# Substitutions in a minibinder against a nuclear transport factor 2 family protein

The target is a nuclear transport factor 2 family protein from Pseudomonadota.

Target sequence: MNQKLELLKAYTQAWNDHDLDAIMSMMTNDCVFYAIAGNEVVGTTHQGHEKVRVAFESAWKNFPDAAWLDGDFYMLDANHAVSTSRFKGTDLNGGKHEALMVDLFTFEGDKIAIKNAFRKNRPPVTSGE

Starting binder sequence: NEEENGRKVLRILRNIYREDERELKESSDSFEKKEIKKEMLSIARAISIVERIPEAVIKRNAQ

Here is the predicted structure of the unmutated complex.
């Protein structure tokens, strides 16, 4: 049984539970998060446990009902994995988003050191449209 | 197995990239084109990272 795959399953469940403390307990102290958006080609870079925590919390501020569904997890080597999932969320204007997510993970020991997130960018869809 | 996983992940990423290429070609809006190009560069970087993982493991083990 691969402990890192189990960690990623628990990590994804914590995201769906909106349990930020659980999420951060699975990250290293000097973790890095590359967001899906930002002015840089890699997206906005968040360095360190505190800045990453703030960035993760903003996902629920922008999408209070955010969910990551149908997750698949792939170990690529001892310290690298990929997850795929289907993001769903309603933005603060009522726009509904659904998009394929791909996340690249680098581990240090049994914790996540780097999360590099990619989302297929789609215009939102409202119920009335 | 890890090699098969690498191929599956690359197929997923390359499909996203090709879909973006199609959308770029069909777009007539300069702001939309700029955003699609940003995503394409980001996806190309992800592909490059995934392609190197088996090579990095091989080099690490050889050192």
């Amino acid at each position: 049984m691969n402990q890192k795959l189990e960690l990623l399953k628990a990590y994804t469940q914590a995201w769906n539970d909106h349990d930020l403390d659980a999420i951060m307990s699975m990250m290293t102290n000097d973790c890095v998060f590359y967001a899906i958006a930002g002015n840089e080609v890699v997206g906005t870079t968040h360095q360190g446990h505190e800045k990453v925590r703030v960035a993760f919390e903003s996902a629920w501020k922008n999408f209070p009902d955010a969910a990551w569904l149908d997750g698949d997890f792939y170990m690529l080597d001892a310290n690298h994995a990929v997850s795929t999932s289907r993001f769903k969320g309603t933005d603060l204007n009522g726009g509904k988003h659904e998009a394929l997510m791909v996340d690249l993970f680098t581990f240090e020991g049994d914790k996540i050191a780097i999360k590099n997130a990619f989302r297929k960018n789609r215009p939102p869809v409202t119920s009335g449209e | 197995n890890e090699e098969e996983n690498g191929r599956k992940v690359l197929r997923i990423l390359r499909n996203i990239y090709r879909e973006d290429e199609r959308e770029l070609k069909e777009s007539s809006d300069s702001f939309e084109k700029k955003e699609i190009k940003k995503e394409m560069l980001s996806i190309a970087r992800a592909i490059s990272i995934v392609e190197r993982i088996p090579e990095a493991v091989i080099k690490r083990n050889a050192q």

Every structure and every effect on binding described here is predicted by computation rather than measured.

## Trial 1: isoleucine 16 to tryptophan, lysine 38 to threonine, serine 42 to tryptophan

These substitutions leave the modelled interaction about as strong as before. Binder Ile16 rests on target Leu100, and Trp16 extends that contact to Met101, Val102 and Lys120. Binder Trp42 keeps serine's contact with target Phe118, adds Ile36, Ala37 and Val41, and hydrogen-bonds to the Val41 backbone. Meanwhile, binder Thr38 gives up lysine's faint contacts, and binder Glu19 leaves target Lys120. Touching more of the target brings no net gain here, so the starting design remains the current lead.

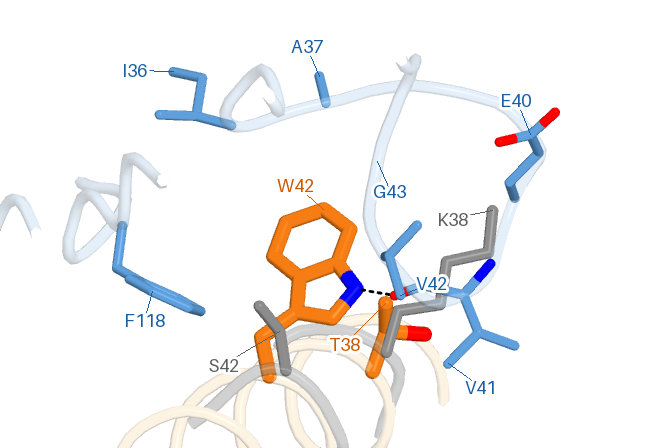
Serine 42 to tryptophan and lysine 38 to threonine near target Ile36, Val41 and Phe118, with old side chains gray, new ones orange and target residues blue. Only one of the repeated predictions is pictured each time, with dashes for its possible hydrogen bonds; the description keeps to bonds found in a majority of the models.

## Trial 2: lysine 38 to leucine, isoleucine 43 to glutamine, isoleucine 53 to phenylalanine

This combination is predicted to diminish binding greatly, and the binder can no longer be placed reliably. In the current lead, Ile43 lies against target Phe118 and Ile53 against target Leu76, Asp77 and His80, while Lys38 hardly participates. Polar glutamine may suit the aromatic ring poorly, or phenylalanine may crowd its site, but their effects cannot be separated.

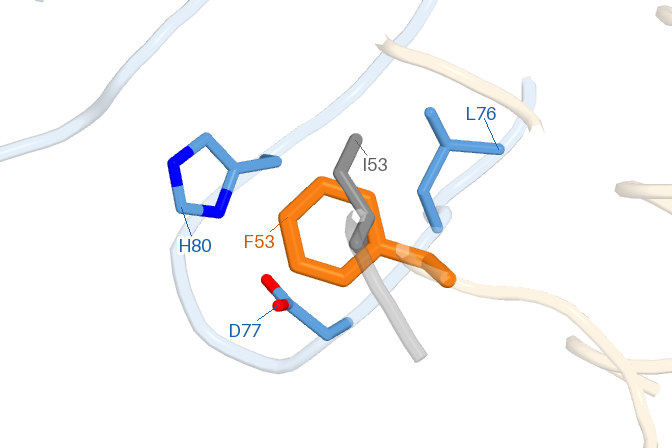
Isoleucine 53 to phenylalanine beside target Leu76, Asp77 and His80.

## Trial 3: valine 9 to isoleucine, isoleucine 12 to tyrosine, leucine 13 to phenylalanine

The modelled interaction gets much weaker, leaving no trustworthy arrangement to inspect. The original residues face the target's strands from the binder's first helix: Val9 meets target Tyr74 and Val82, Leu13 meets target Val102, and Ile12 grazes target Thr84, Leu100 and Val102. All three replacements are larger, so together they may hold the helix away from the sheet.

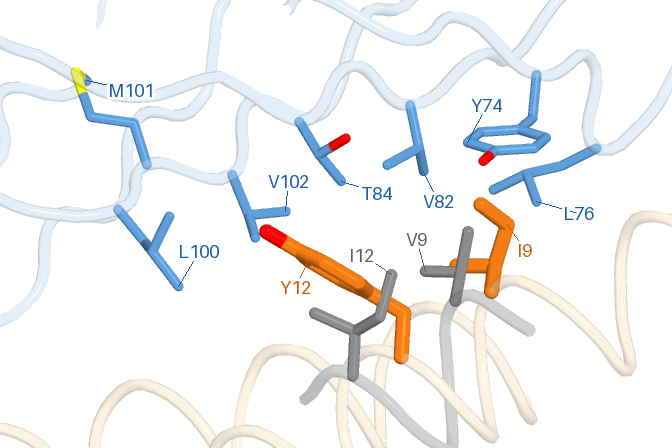
Valine 9 to isoleucine and isoleucine 12 to tyrosine near target Tyr74, Val82, Thr84 and Val102.

## Trial 4: lysine 38 to arginine, serine 42 to glycine, isoleucine 43 to methionine

Together, these changes are predicted to boost binding, and all three are carried into the current lead. Where binder Lys38 only brushes target Gly38 and Val41, Arg38 hydrogen-bonds to the Gly38 backbone. Binder Met43 keeps isoleucine's contact with target Phe118, while binder Gly42 loses most of serine's. The new hydrogen bond may help, or a flexible methionine beside a tiny glycine may fit the ring better; no single substitution can take the credit.

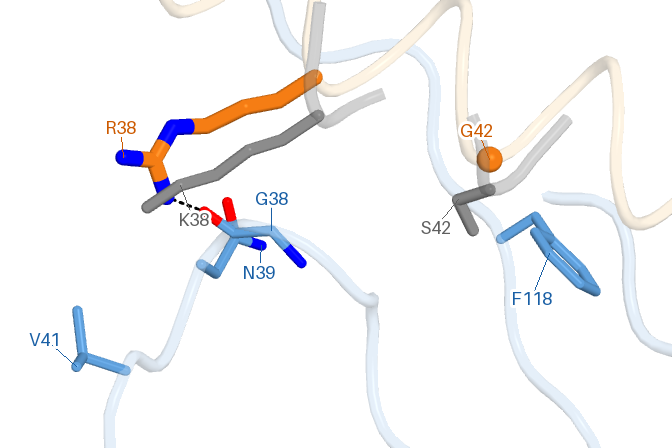
Lysine 38 to arginine and serine 42 to glycine near target Gly38, Val41 and Phe118.

## Trial 5: arginine 38 to histidine, glycine 42 to isoleucine, arginine 45 to glutamine

Here the modelled interaction gets weaker. The shorter binder His38 loses the hydrogen bond to target Gly38. Binder Gln45 gives up arginine's packing against target Phe118 and only skims Val41 and Val42. Binder Ile42 does reach Phe118, and binder Glu39 gains a salt bridge to target Lys120, but these gains apparently fall short of what the two arginines supply.

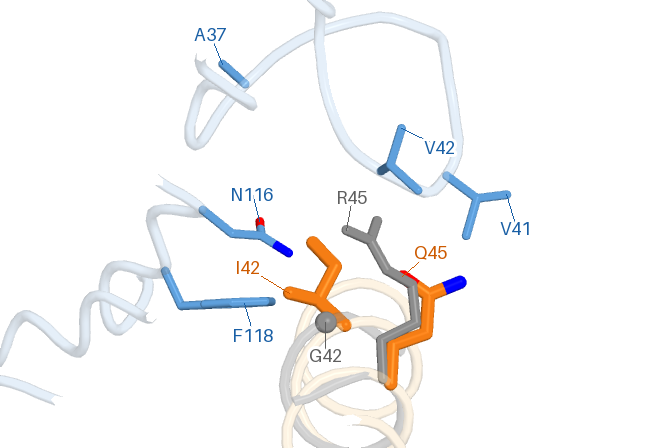
Arginine 45 to glutamine and glycine 42 to isoleucine near target Val41, Val42 and Phe118.

## Trial 6: glutamate 19 to glycine, arginine 38 to glutamate, isoleucine 49 to leucine

The trio is predicted to diminish binding. Binder Glu38 reverses the charge and loses the bond to target Gly38, while binder Gly19 drops a slight contact with target Lys120 and may loosen its helix. Binder Leu49 sits on target Leu104 just as isoleucine does, making it the least obvious cause. A new hydrogen bond from binder Glu35 to target Asn121 does not rescue the variant.

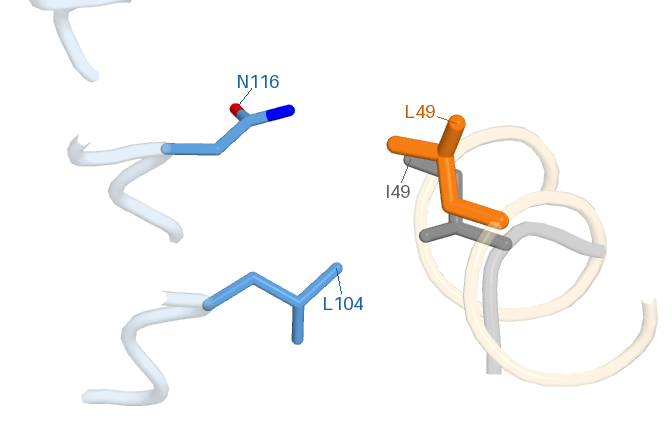
Isoleucine 49 to leucine beside target Leu104 and Asn116.

## Trial 7: glutamate 2 to arginine, asparagine 5 to phenylalanine, glutamate 35 to asparagine

The modelled interaction gets far weaker, and the binder's position becomes uncertain. In the current lead, Glu2 lies against target Leu76 and Asp77, while Asn5 touches target Tyr74 and hydrogen-bonds to the backbone of target Met75. A phenylalanine side chain cannot make such a bond. Since binder Glu35 has no stable contact, suspicion falls mainly on the other two substitutions.

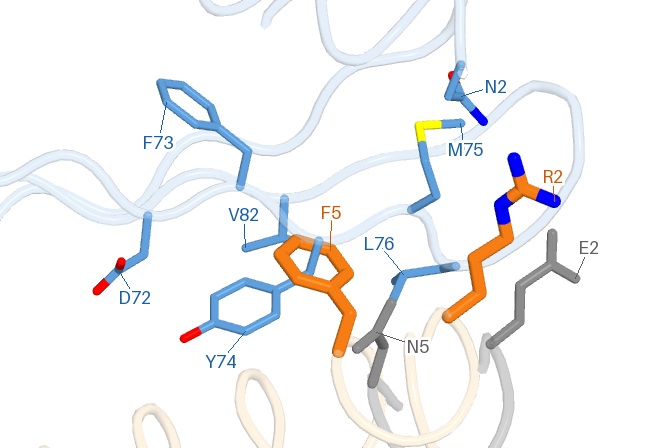
Glutamate 2 to arginine and asparagine 5 to phenylalanine, overlaid on the earlier pose near target Tyr74, Met75 and Leu76.

## Trial 8: glutamate 32 to tyrosine

Predicted binding is essentially unchanged. Binder Glu32 has no lasting partner, whereas Tyr32 settles against target Pro123. Aromatic rings often pair well with proline, but this contact brings no clear advantage, and the substitution is not kept.

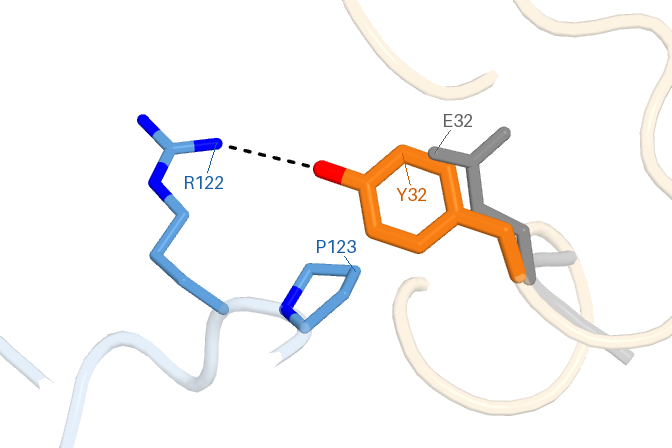
Glutamate 32 to tyrosine beside target Arg122 and Pro123.

## Trial 9: leucine 13 to histidine, aspartate 20 to tyrosine, proline 54 to isoleucine

The modelled interaction holds roughly steady, so the current lead stays. Binder His13 keeps leucine's contact with target Val102 and adds Val82, and binder Val9 gains target Leu76. Binder Tyr20 trades a salt bridge with target Lys120 for a hydrogen bond to the Asn121 backbone, while binder Glu39 loses contacts with both residues. Binder position 54 remains disengaged. The gains and losses may simply cancel.

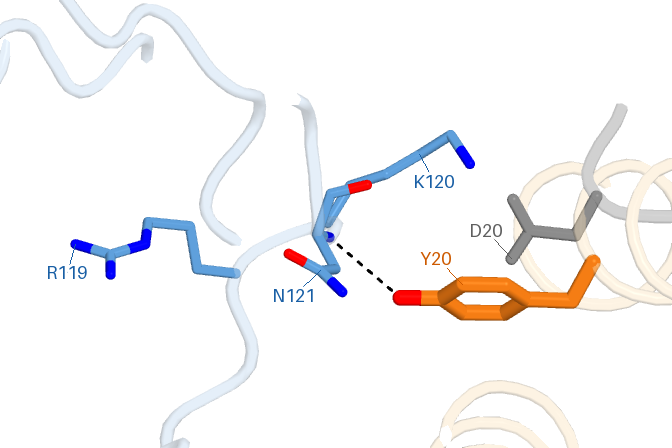
Aspartate 20 to tyrosine beside target Arg119, Lys120 and Asn121.

## Trial 10: valine 9 to isoleucine, glutamate 23 to methionine, isoleucine 53 to threonine

These substitutions are predicted to diminish binding sharply, and no dependable complex emerges. Neutral methionine cannot replace the salt bridge from binder Glu23 to target Lys120, and threonine offers less nonpolar surface to target Leu76 and His80. Binder Ile9 also appears in trial 3, which raises suspicion of crowding, although neither trial isolates it.

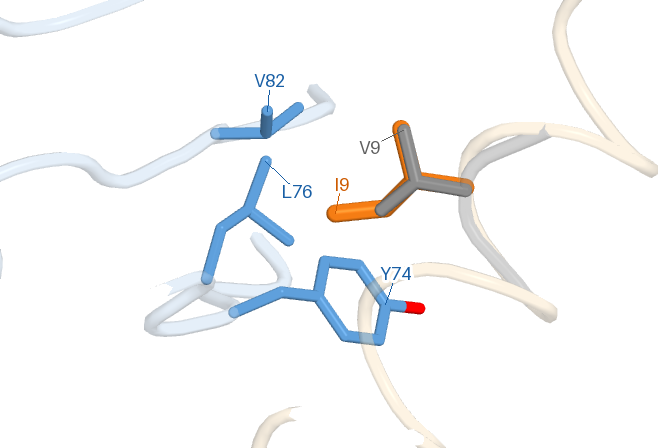
Valine 9 to isoleucine, overlaid on the earlier pose near target Tyr74, Leu76 and Val82.

## Trial 11: proline 54 to asparagine

With this one substitution, the modelled interaction gets much stronger, and the variant becomes the current lead. Binder Pro54 has no stable target contact, and Asn54 only grazes target Leu76, too little to explain the effect. Elsewhere, however, binder Val9 gains target Leu76, and the distant binder Phe31 gains target Val125 and Thr126. Proline restricts the backbone and lacks an amide hydrogen, so replacing it may let the second helix settle differently. Isoleucine here gives no net gain in trial 9, so either asparagine itself matters or the accompanying changes mask a benefit.

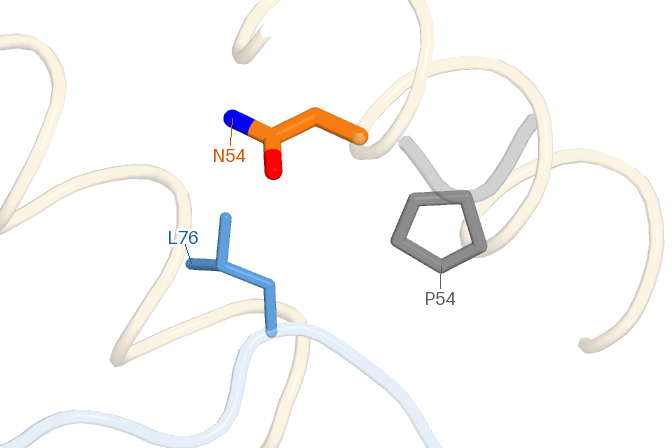
Proline 54 to asparagine near target Leu76, with the old binder overlaid on the new pose.

## Trial 12: arginine 45 to leucine

Leucine is predicted to diminish binding. It contacts target Phe118 as arginine does, so the local packing does not explain the result. Farther away, binder Phe31 loses target Val125 and Thr126, and binder Ile16 loses target Lys120, although binder Glu39 gains packing against target Asn121. The binder may be seated slightly differently.

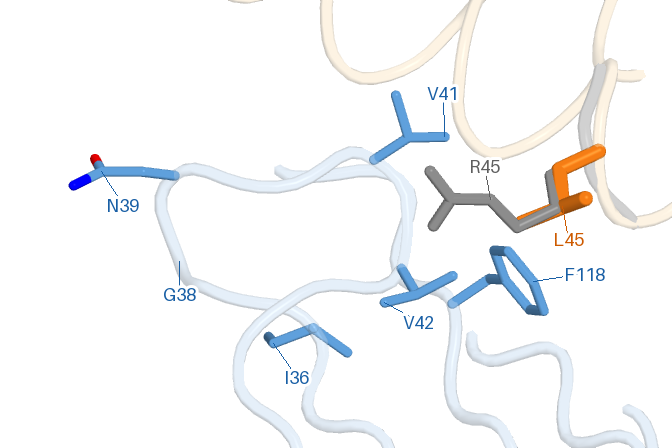
Arginine 45 to leucine near target Val41, Val42 and Phe118.

## Trial 13: glycine 42 to phenylalanine

Adding this ring makes the modelled interaction weaker. Binder Gly42 scarcely meets target Gly38 and Phe118, whereas Phe42 presses against the target loop at Ile36, Val42 and Gly43. Binder Glu23 gains a salt bridge to target Arg122, but binder Phe31 and Glu32 lose contacts along the target's tail, from Pro124 to Thr126. Local bulk appears to come at the cost of distant packing.

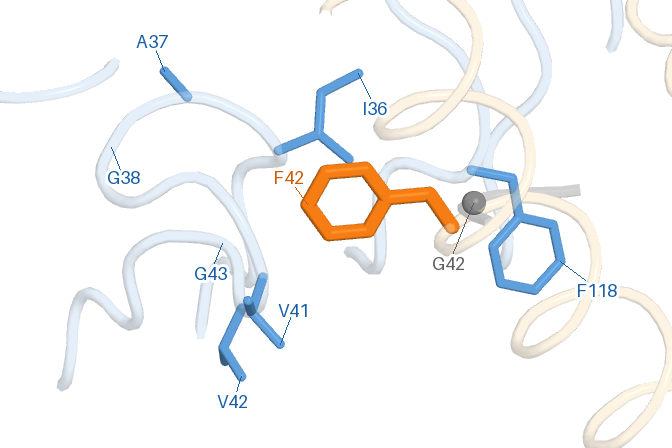
Glycine 42 to phenylalanine near target Ile36, Val42, Gly43 and Phe118.

## Trial 14: leucine 41 to alanine, methionine 43 to isoleucine, arginine 45 to leucine

This set is predicted to diminish binding. Binder position 41 is marginal with either side chain, and binder Ile43 retains little of methionine's contact with target Phe118. Binder Leu45 keeps Phe118 and adds target Val41 and Val42, while binder Ile12 gains target Thr84. Against that, binder Glu19 leaves target Lys120 and binder Phe31 again leaves target Val125 and Thr126. Given trial 12, Leu45 alone could account for the decline.

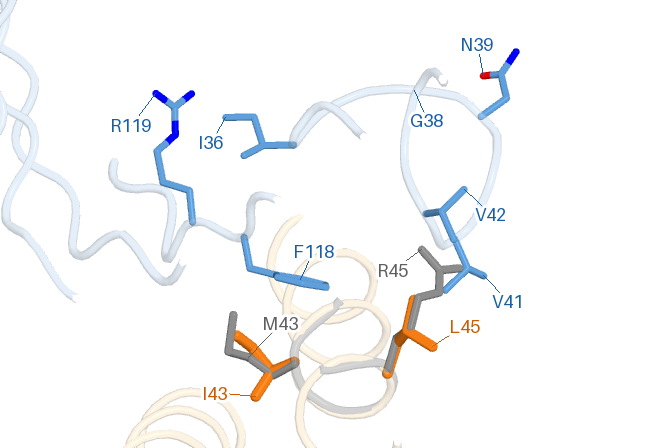
Arginine 45 to leucine and methionine 43 to isoleucine near target Val41, Val42 and Phe118.

## Trial 15: glutamate 2 to glutamine, glutamate 39 to tyrosine, alanine 46 to glycine

A far weaker modelled interaction results. Binder Glu39 lies against target Lys120, forms a salt bridge with it, and hydrogen-bonds to both the backbone and side chain of target Asn121. Tyrosine exchanges this whole network for packing against target Arg122. Binder Ile16, Glu19 and Asp20 also lose contacts with Lys120, while new salt bridges form to target Arg119 and Arg122. Binder Gln2 preserves glutamate's contacts. The broken network is a likely cause, though binder Gly46 also loses most of alanine's contact with target Phe118.

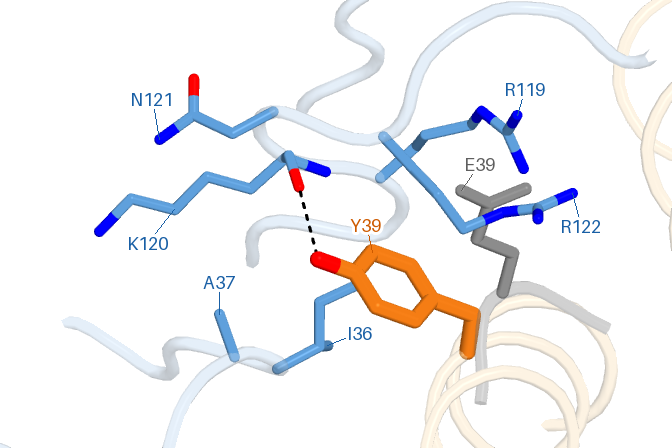
Glutamate 39 to tyrosine near target Lys120, Asn121 and Arg122.

## Trial 16: arginine 38 to lysine

Restoring lysine makes little difference to predicted binding, and arginine is retained. In the current lead, Arg38 rests on target Ala37, whereas lysine only brushes target Gly38 and Asn39. Either long, positive side chain seems acceptable, which suggests that arginine may not be the source of the gain in trial 4.

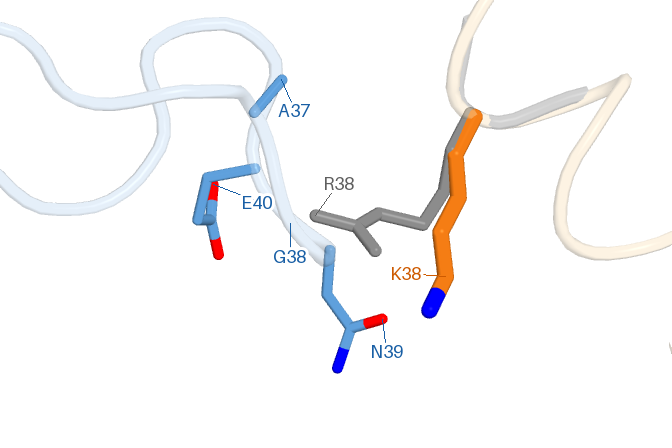
Arginine 38 to lysine beside target Ala37, Gly38 and Asn39.

## Trial 17: arginine 45 to tyrosine

The modelled interaction gets weaker with tyrosine. Binder Tyr45 keeps the contact with target Phe118 and adds Val41 and Val42, yet binder Ile16 loses target Lys120 and binder Phe31 loses target Val125 and Thr126. Leucine produces the same losses, so arginine's flexibility or charge may help position the binder.

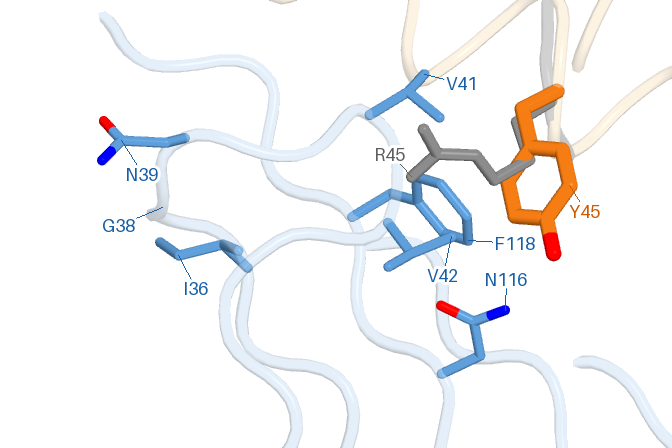
Arginine 45 to tyrosine near target Val41, Val42 and Phe118.

## Trial 18: glutamate 23 to tyrosine

This substitution is predicted to diminish binding. Binder Glu23 forms a salt bridge with target Lys120, whereas uncharged tyrosine merely skims target Arg122. Binder Glu19 also slips off Lys120, and binder Phe31 off target Val125 and Thr126. As the only change, it supports a role for negative charge at this position.

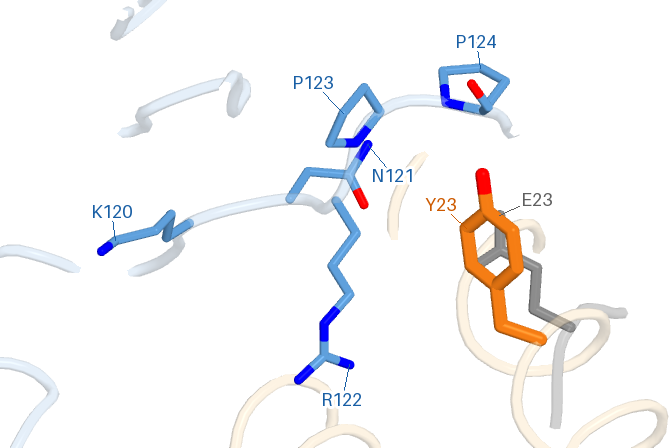
Glutamate 23 to tyrosine near target Lys120 and Arg122.

## Trial 19: asparagine 5 to tryptophan

The modelled interaction gets much weaker, with no reliable placement of the binder. Binder Asn5 fits against target Tyr74 while hydrogen-bonding to the Met75 backbone, a geometry that bulky tryptophan probably cannot reproduce. This agrees with trial 7, which also puts an aromatic ring here.

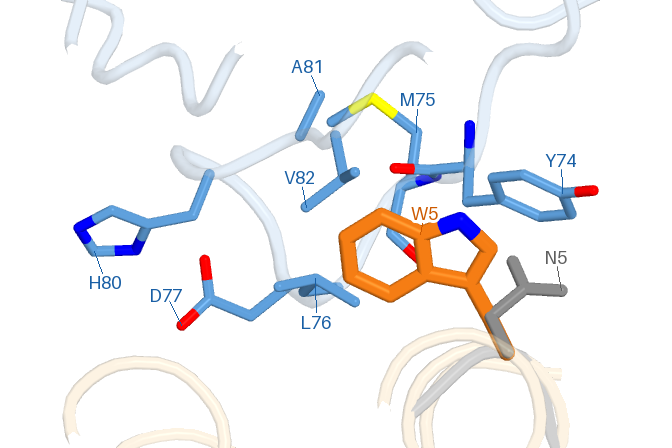
Asparagine 5 to tryptophan, overlaid on the earlier pose near target Tyr74, Met75 and Leu76.

## The final design

The best design overall comes from trial 11 and is predicted to bind much more strongly than the start. It carries lysine 38 to arginine, serine 42 to glycine, isoleucine 43 to methionine and proline 54 to asparagine, and its interface is modelled with confidence.

Final binder sequence: NEEENGRKVLRILRNIYREDERELKESSDSFEKKEIKREMLGMARAISIVERINEAVIKRNAQ

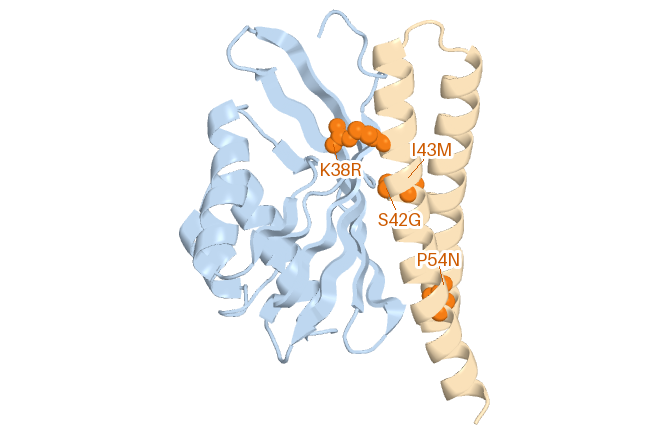
The whole final complex, with the target pale blue, the binder pale orange and side chains that differ from the start as orange spheres.

## What this target wants from a binder

Along the target's strands, the predictions favor nonpolar side chains of modest size. Binder Val9, Ile12, Leu13, Ile16, Ile49, Val50 and Ile53 cover target Tyr74, Leu76, Val82, Leu100, Val102 and Leu104. Larger residues at binder positions 13 and 16 are tolerated in some combinations, whereas every combination altering 9 or 53 fares poorly. At binder position 5, the small, hydrogen-bonding asparagine is preferred over an aromatic ring.

Around target Lys120 and Asn121, the predictions favor acidic partners, particularly binder Glu23 and probably Glu39, with Asp20 more negotiable. Near target Phe118, they favor binder Met43, Arg45 and Ala46, with glycine preferred over phenylalanine at 42 and either arginine or lysine at 38. Leucine and tyrosine at 45 are best avoided.

At binder position 54, asparagine is strongly favored over proline despite making little contact itself. Its predicted benefit accompanies packing of binder Phe31 against the target's tail, which several poorer variants lose. The predictions therefore favor keeping the whole interface seated over adding bulk to gain contacts at one spot.